Designing a nanobody against a bacterial HNH domain-containing protein

The target is a bacterial HNH domain-containing protein, or one domain of it: MVDNLCPLCGRILGTVNIDRHHLIPKTFKGKEQFAIHKICHRKIHSALTERELLQSYHTWDALRGHEEIAAFIAWVAKKPPDFYTRTYTSNKKKSR

The starting binder is a nanobody, numbered sequentially along its chain: QLQLVESGGGLVQAGGSMRLSCAASGTISKYIVGWHRQAPGKQRELVARIMGAVPIYDDSVKGRFTISRDNTKNTVYLQMNSLKVEDTAVYYCAAHSFTSSVTGARSQLYWGQGTQVTVSS

Computed backbone of the complex, before any changes:
Amino acid sequence: MVDNLCPLCGRILGTVNIDRHHLIPKTFKGKEQFAIHKICHRKIHSALTERELLQSYHTWDALRGHEEIAAFIAWVAKKPPDFYTRTYTSNKKKSR
Amino acid sequence: QLQLVESGGGLVQAGGSMRLSCAASGTISKYIVGWHRQAPGKQRELVARIMGAVPIYDDSVKGRFTISRDNTKNTVYLQMNSLKVEDTAVYYCAAHSFTSSVTGARSQLYWGQGTQVTVSS
């Protein structure tokens, strides 16, 4: 039996806290969607707009190459499959 | 169905170098690709994995092995330097696909047939 992997972070997908991501946003008629960890999905949409997803970040390789997303992947790499928190934020936005 | 063909294995003296290649029959960028190895009497273990531009290595090979990917050739490489006798194993290329709602595709794991690497003292 082959485990389902999250296409963003490569961890086992697990059974809870699962979302679906459209590589080409549904707003722009994207049809294909992939099961993904909820925390990974939130990170994609916190880092990128739907227009950016359409124009430049419509593949898994492109997403993983984004500076903010790559840092997130490294951070989440050792977390359990069903891990979720609402509080992860980039420290870049913590200026006054 | 993805096919993976390894090449580059053989006999090498300790301290030497060797480069393995894994040629894929399709677009490799759709997969997480890695190298595993199995020494006699041991379980198969992950050696290195590449996810886009992000490599991940087992601690036993860090600093000595480098995984890389050429998307235009649909090929993944493992450059092995400073080889040790304990690196002797059959090396396997593996690729993971992902579950997609449109295609109905389930996550799949594809393996190559393996290539023998033997490091002599």

All structures and binding effects here are computed, not measured.

Trial 1 changes the binder from A to I at position 53, in CDR2. Of the two, the starting design and the variant, the better predicted binder is the variant, by far. A53 has no lasting contact, whereas I53 rests against target G65 and A70. Binder S29 also gains target D61, and binder M51 gains target G10 and I73. The larger hydrophobic side chain probably reaches a surface that alanine cannot, helping to seat the loop. This variant becomes the running best.

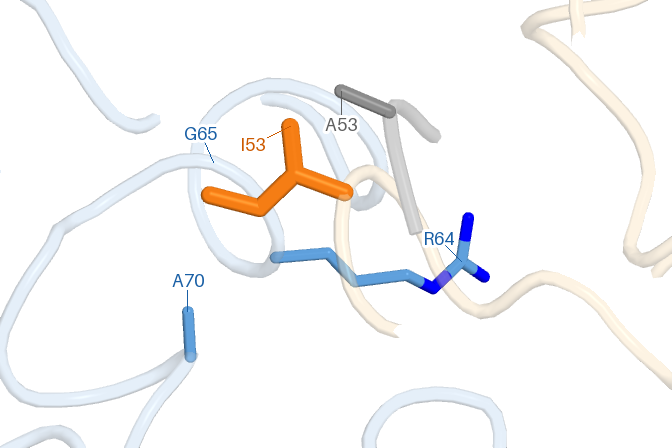
A to I at position 53, with the old side chain gray, the new one orange, and target R64, G65 and A70 blue. Here and below, any dashes link polar atoms that lie close in one sampled model; the description keeps to bonds found in a majority of the models.

Trial 2 makes G to N at position 52 and G to P at position 104. With these edits, the binder's predicted hold loosens greatly. G52 grazes target D61 and R64, G104 has no stable partner, and the variant cannot be placed reliably. Losing glycine may crowd the interface or restrict a loop, but neither edit is isolated.

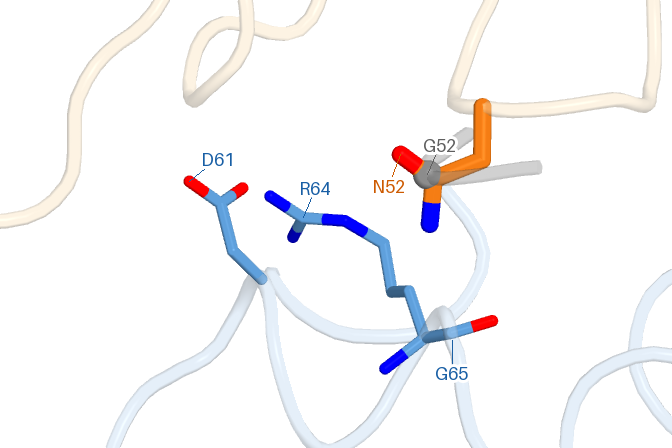
G to N at position 52, beside target D61, R64 and G65.

Trial 3 makes R to T at position 49, V to S at position 102 and G to D at position 104. Note that these edits are expected to weaken the complex severely. R49 hydrogen-bonds to the backbone of target G10, V102 brushes target Q33, and G104 has no regular contact. Threonine may be too short to replace arginine, though no dependable bound structure emerges to show this.

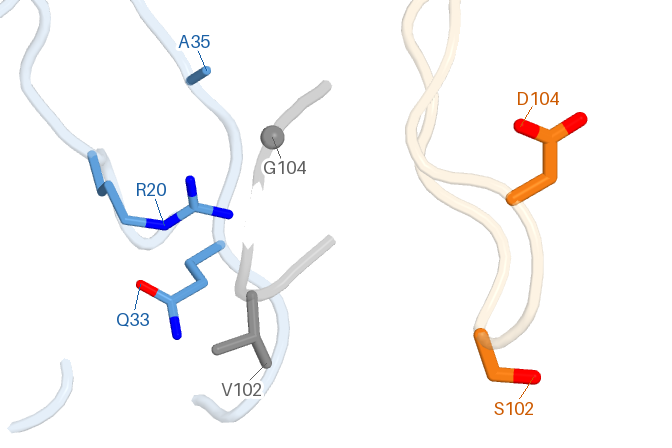
V to S at position 102 and G to D at position 104, overlaid on the earlier pose near target R20, Q33 and A35.

Trial 4 makes R to W at position 49, I to Q at position 56 and S to Y at position 101. The set is worth a look because it greatly impairs predicted binding. Beforehand, R49 bonds to target G10, I56 lies against target A77, and S101 pairs backbone to backbone with target Q33. Afterward the binder's placement is uncertain, so the contacts cannot single out a cause.

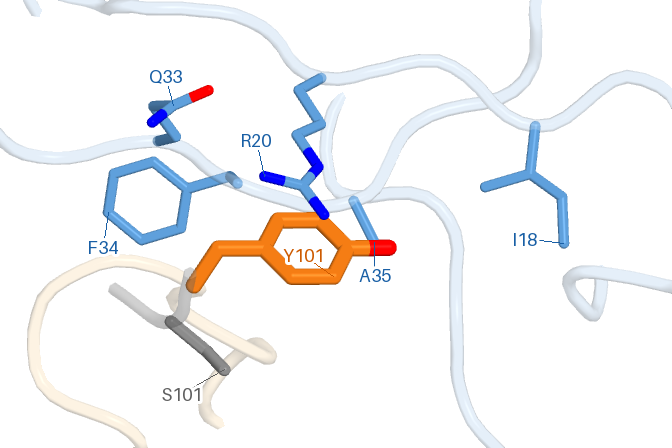
S to Y at position 101, near target R20, Q33 and F34.

Trial 5 makes I to W at position 56. Carrying this edit, the binder is predicted to attach far less firmly. I56 meets A77 on a target helix, while the W56 variant finds no convincing position. Both side chains are hydrophobic, so the likely problem is the size and shape of tryptophan.

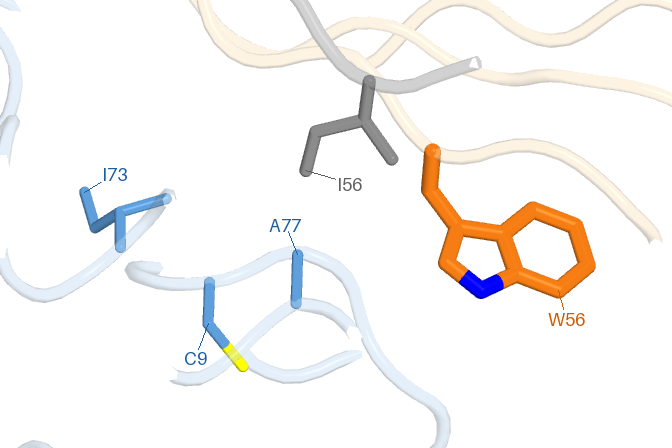
I to W at position 56, with target C9, I73 and A77.

Trial 6 makes G to E at position 52, S to E at position 101 and T to V at position 103. Between this variant and the running best, the predictions strongly favor the running best. G52 skims target D61 and R64, S101 bonds to target Q33, and T103 has no consistent partner. The new contacts are unresolved, although a glutamate near acidic target D61 could be repelled.

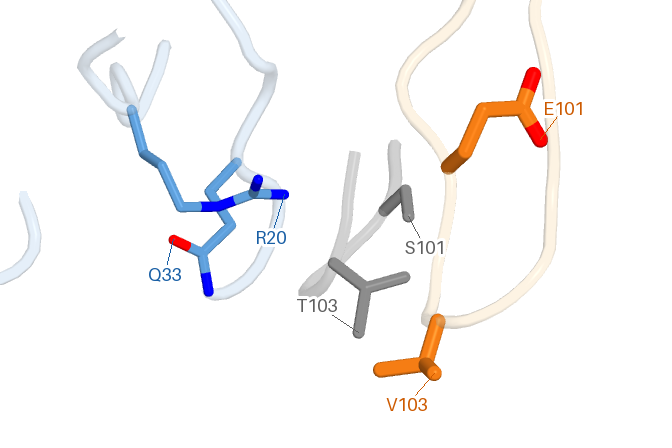
S to E at position 101 and T to V at position 103, overlaid on the earlier pose near target R20 and Q33.

Trial 7 makes K to D at position 30 and S to G at position 100. With this pair, the modelled hold tightens. K30 has no stable contact, but D30 hydrogen-bonds to the backbone of target W60 and D61, leans on W60, and bonds through its own backbone to target R64. Aspartate often suits the exposed backbone amides at the start of a helix, which may apply here. G100 only grazes target E32, Q33 and F34, whereas S100 sat against E32 and F34. Binder V102 gains a backbone hydrogen bond to target Q33 and binder A105 meets target F34, while binder M51 leaves target R64. Both edits are carried forward and share the credit.

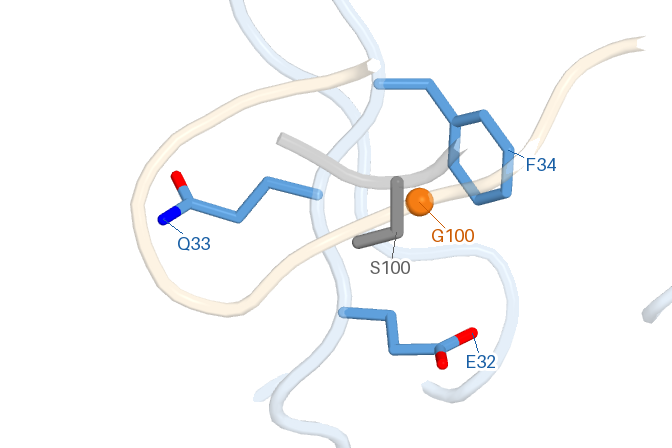
S to G at position 100, beside target E32, Q33 and F34.

Trial 8 makes Y to W at position 31 and I to Y at position 32. These edits are expected to weaken the complex greatly. Y31 lightly touches target R64, and I32 sits against target P7 and R64. The variant has no trustworthy pose, perhaps because CDR1 lacks room for the added bulk.

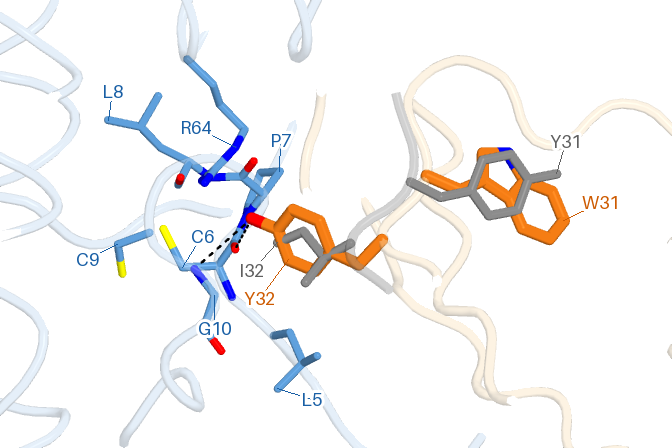
Y to W at position 31 and I to Y at position 32, near target L5, P7 and R64.

Trial 9 makes D to S at position 30, I to L at position 53 and F to H at position 98. The combination merits a look because it impairs computed binding. All three positions disengage: 30 from target W60, D61 and R64, 53 from target A70, and 98 from target L5, C6, P7 and F34. The binder shifts, and new contacts, such as its V54 with target R64, apparently do not compensate.

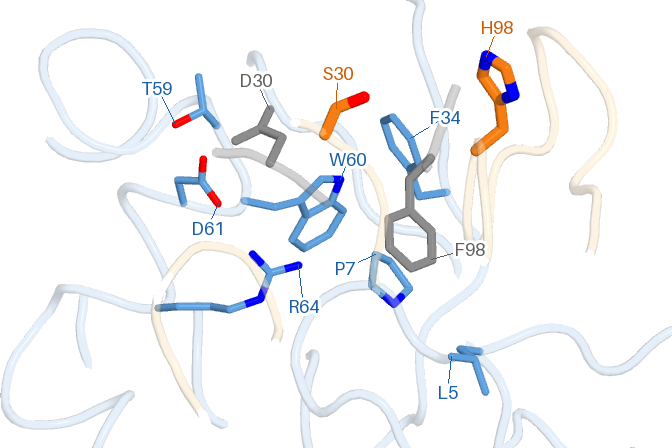
F to H at position 98 and D to S at position 30, with target L5, P7, F34, W60 and D61.

Trial 10 makes H to R at position 96. Carrying arginine, the binder is expected to attach much less firmly. H96 lies against target L5, and the variant cannot be positioned with confidence. A long, charged side chain plausibly suits this leucine less well than a ring does.

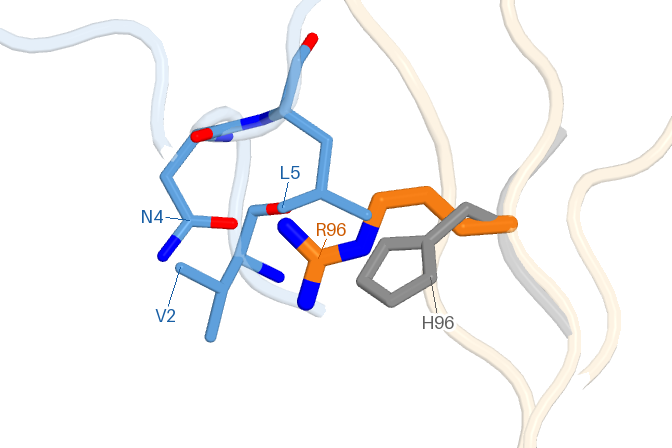
H to R at position 96, overlaid on the earlier pose near target V2, N4 and L5.

Trial 11 makes S to N at position 29. Of the variant and the running best, neither is clearly the better predicted binder. Both small polar residues rest on target D61, and a new backbone hydrogen bond between binder A105 and target Q33 brings no evident benefit. S29 stays.

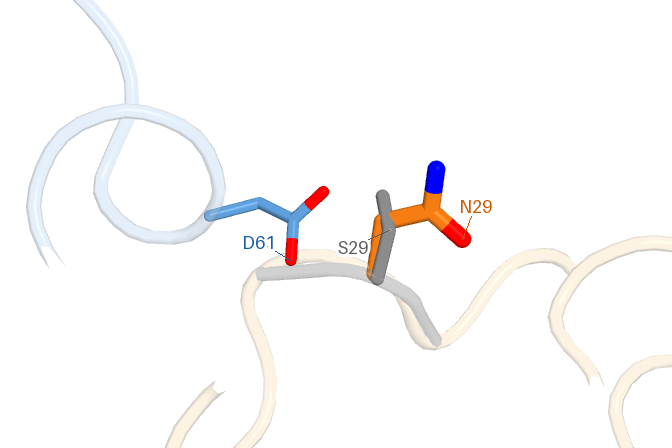
S to N at position 29, beside target D61.

Trial 12 makes F to Q at position 98 and L to Y at position 109. With these edits, the computed hold loosens sharply. F98 covers target L5, C6, P7 and F34, whereas L109 just reaches target M1. No reliable pose remains. Polar glutamine may suit that hydrophobic patch poorly, but the tyrosine could also contribute.

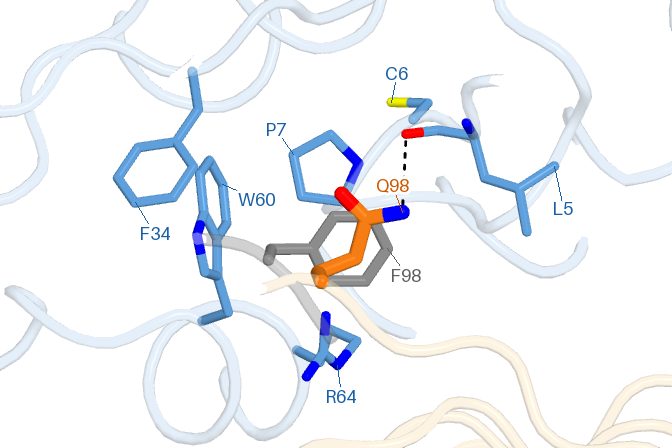
F to Q at position 98, with target L5, C6, P7 and F34.

Trial 13 makes D to W at position 30, M to W at position 51 and F to D at position 98. Note that the complex is expected to be far weaker. The edits remove the hydrogen-bonding aspartate, add bulk where M51 meets target C9, G10 and I73, and put charge where F98 meets hydrophobic residues. Any could matter, as the variant's placement is unresolved.

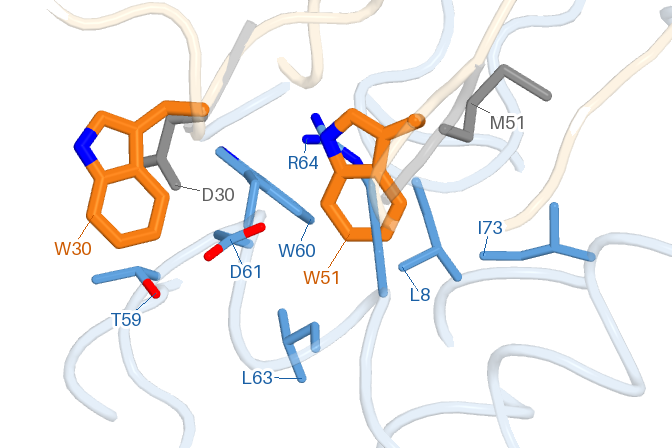
M to W at position 51 and D to W at position 30, overlaid on the earlier pose near target W60, D61, R64 and I73.

Trial 14 makes G to A at position 104 and L to M at position 109. The pair is worth a look because it hardly moves predicted binding. G104 skims target R20 and Q33, A104 skims only Q33, and M109 loses the faint contact of L109 with target M1. Both positions seem peripheral, and neither edit is kept.

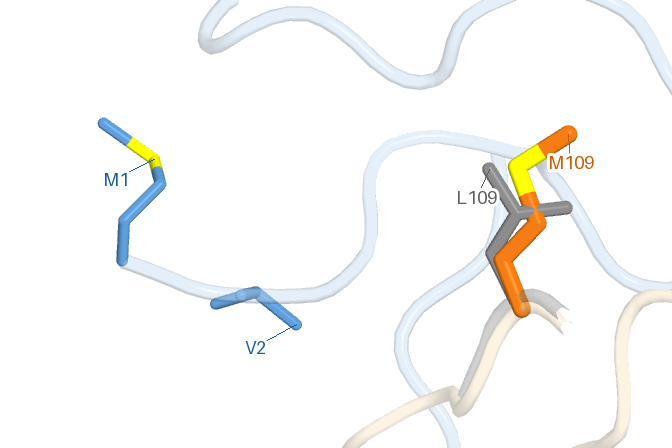
L to M at position 109, near target M1 and V2.

Trial 15 makes D to W at position 30, G to K at position 100 and S to T at position 101. Carrying these, the binder is modelled to attach far less firmly. W30 lies on target L23, T59 and W60, K100 on target E32 and F34, and T101 on target R20 and A35 while still pairing with Q33. However, the D30 hydrogen bonds vanish, binder I32 leaves target P7, and binder M51 leaves target I73. The new contacts apparently cannot replace these.

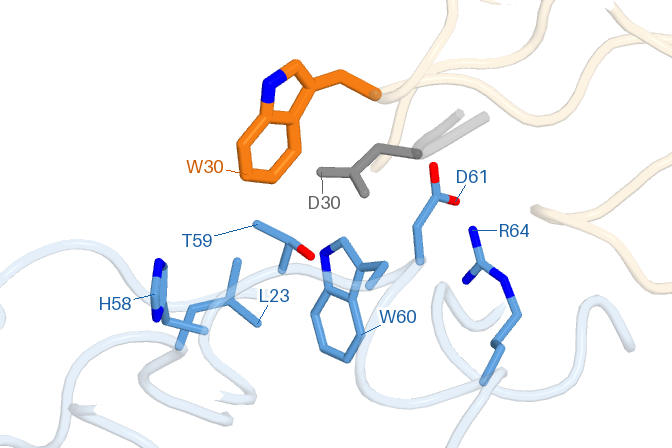
D to W at position 30, with target L23, T59, W60 and D61.

Trial 16 makes G to S at position 100 and A to S at position 105. Between the variant and the running best, predicted binding is about even. S100 regains target E32 and F34 and bonds to the Q33 backbone, while S105 loses F34. Binder V102 loses its bond to target Q33, and binder R69 its salt bridge to target D61. Gains and losses may cancel, and the running best stands.

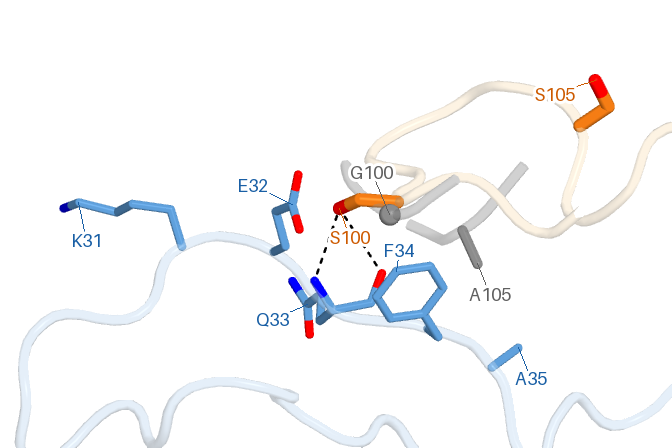
G to S at position 100 and A to S at position 105, beside target E32, Q33 and F34.

Trial 17 makes H to L at position 96, S to Y at position 101 and R to K at position 106. With these, the predicted hold is much looser. L96 still meets target L5, Y101 keeps the pairing with target Q33 and adds a bond to target R20, and position 106 remains unengaged. Binder V102 and A105 lose their links to target Q33 and F34, but the contacts do not readily explain so large a drop.

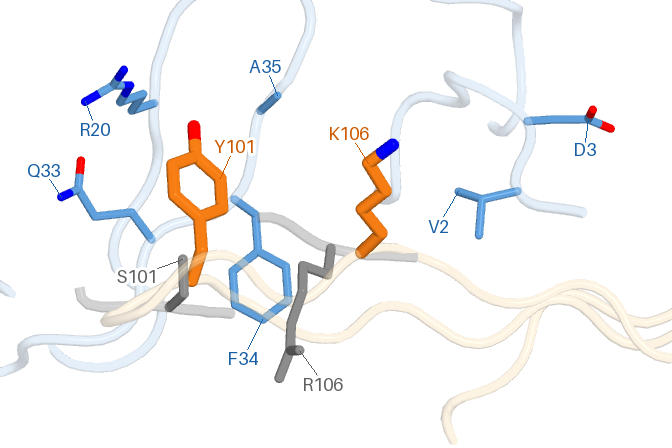
S to Y at position 101 and R to K at position 106, near target R20, Q33 and F34.

Trial 18 makes M to I at position 51, H to Y at position 96 and S to T at position 107. Note that these edits are expected to strengthen the complex. I51 keeps target C9, G10 and I73, and Y96 keeps target L5. Where S107 only brushes target V2, D3 and N4, T107 nestles against N4 and hydrogen-bonds to it and to the L5 backbone. Binder R69 loses its salt bridge to target D61, and binder F98 loses target C6. Threonine shows the clearest contact gain, but its effect is not isolated. All three edits are carried forward.

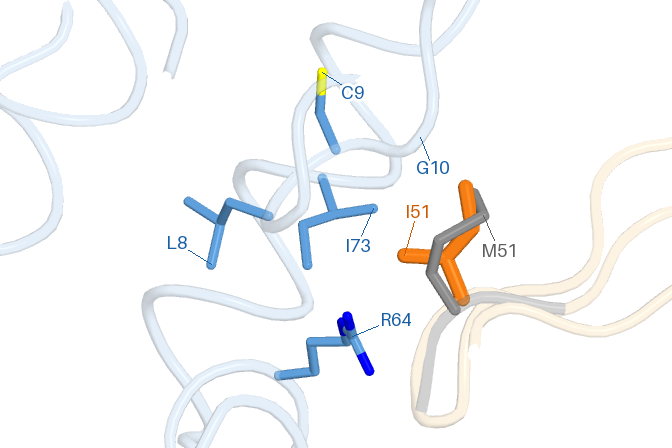
M to I at position 51, with target C9, G10 and I73.

Trial 19 makes D to S at position 30, Y to H at position 96 and F to G at position 98. The set deserves a look because it impairs predicted binding. S30 retains only the backbone bond to target R64, and G98 scarcely reaches target L5 and P7 and loses F34. H96 keeps target L5 and bonds to target D3, and binder T99 gains target N4 and L5, but binder S101 and V102 lose their bonds to target Q33. The losses seem to dominate.

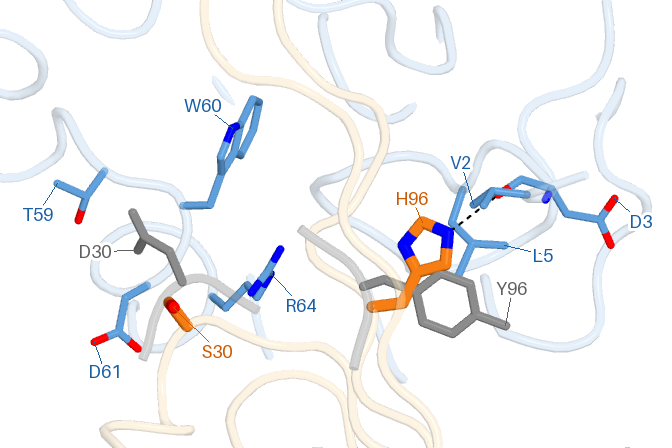
D to S at position 30 and Y to H at position 96, with target D3, L5, W60, D61 and R64.

The overall best comes from trial 18, carries D30, I51, I53, Y96, G100 and T107, and is predicted to bind far better than the start, with a confidently modelled interface: QLQLVESGGGLVQAGGSMRLSCAASGTISDYIVGWHRQAPGKQRELVARIIGIVPIYDDSVKGRFTISRDNTKNTVYLQMNSLKVEDTAVYYCAAYSFTGSVTGARTQLYWGQGTQVTVSS

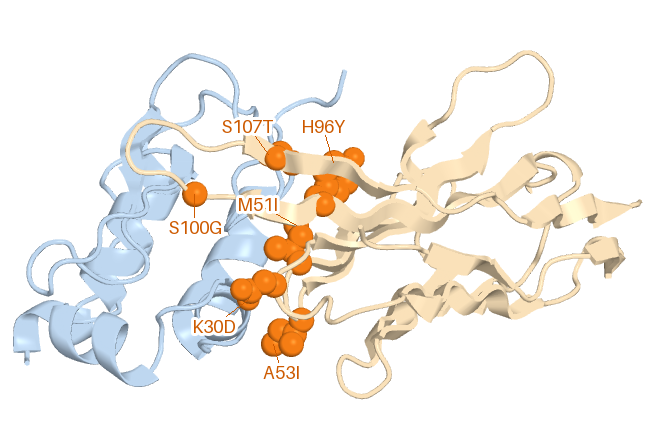
The whole final complex, with the target pale blue, the binder pale orange, and side chains that differ from the start as orange spheres.

The predictions favor a binder with medium-sized hydrophobic side chains in CDR2. Isoleucine at position 53, against target A70, is the only gain traced to a single edit. Binder I51, V54 and I56 extend that surface over target C9, G10, I73, A74 and A77, with binder R49 bonding to the G10 backbone. In CDR3, the predictions favor rings at positions 96 and 98, both on target L5, with phenylalanine at 98 also covering target P7 and F34.

The favored polar contacts are aspartate at position 30 against the backbone of target W60 and D61, threonine at 107 against target N4 and L5, and backbone bonds from 101 and 102 to target Q33, though these preferences rest on combined edits. Binder positions 29, 104 and 109 appear to tolerate conservative changes. The clearest things to avoid are tryptophan at 56 and arginine at 96. Less directly, the predictions argue against replacing binder D30, G52 or F98, or enlarging positions 31, 32 and 101.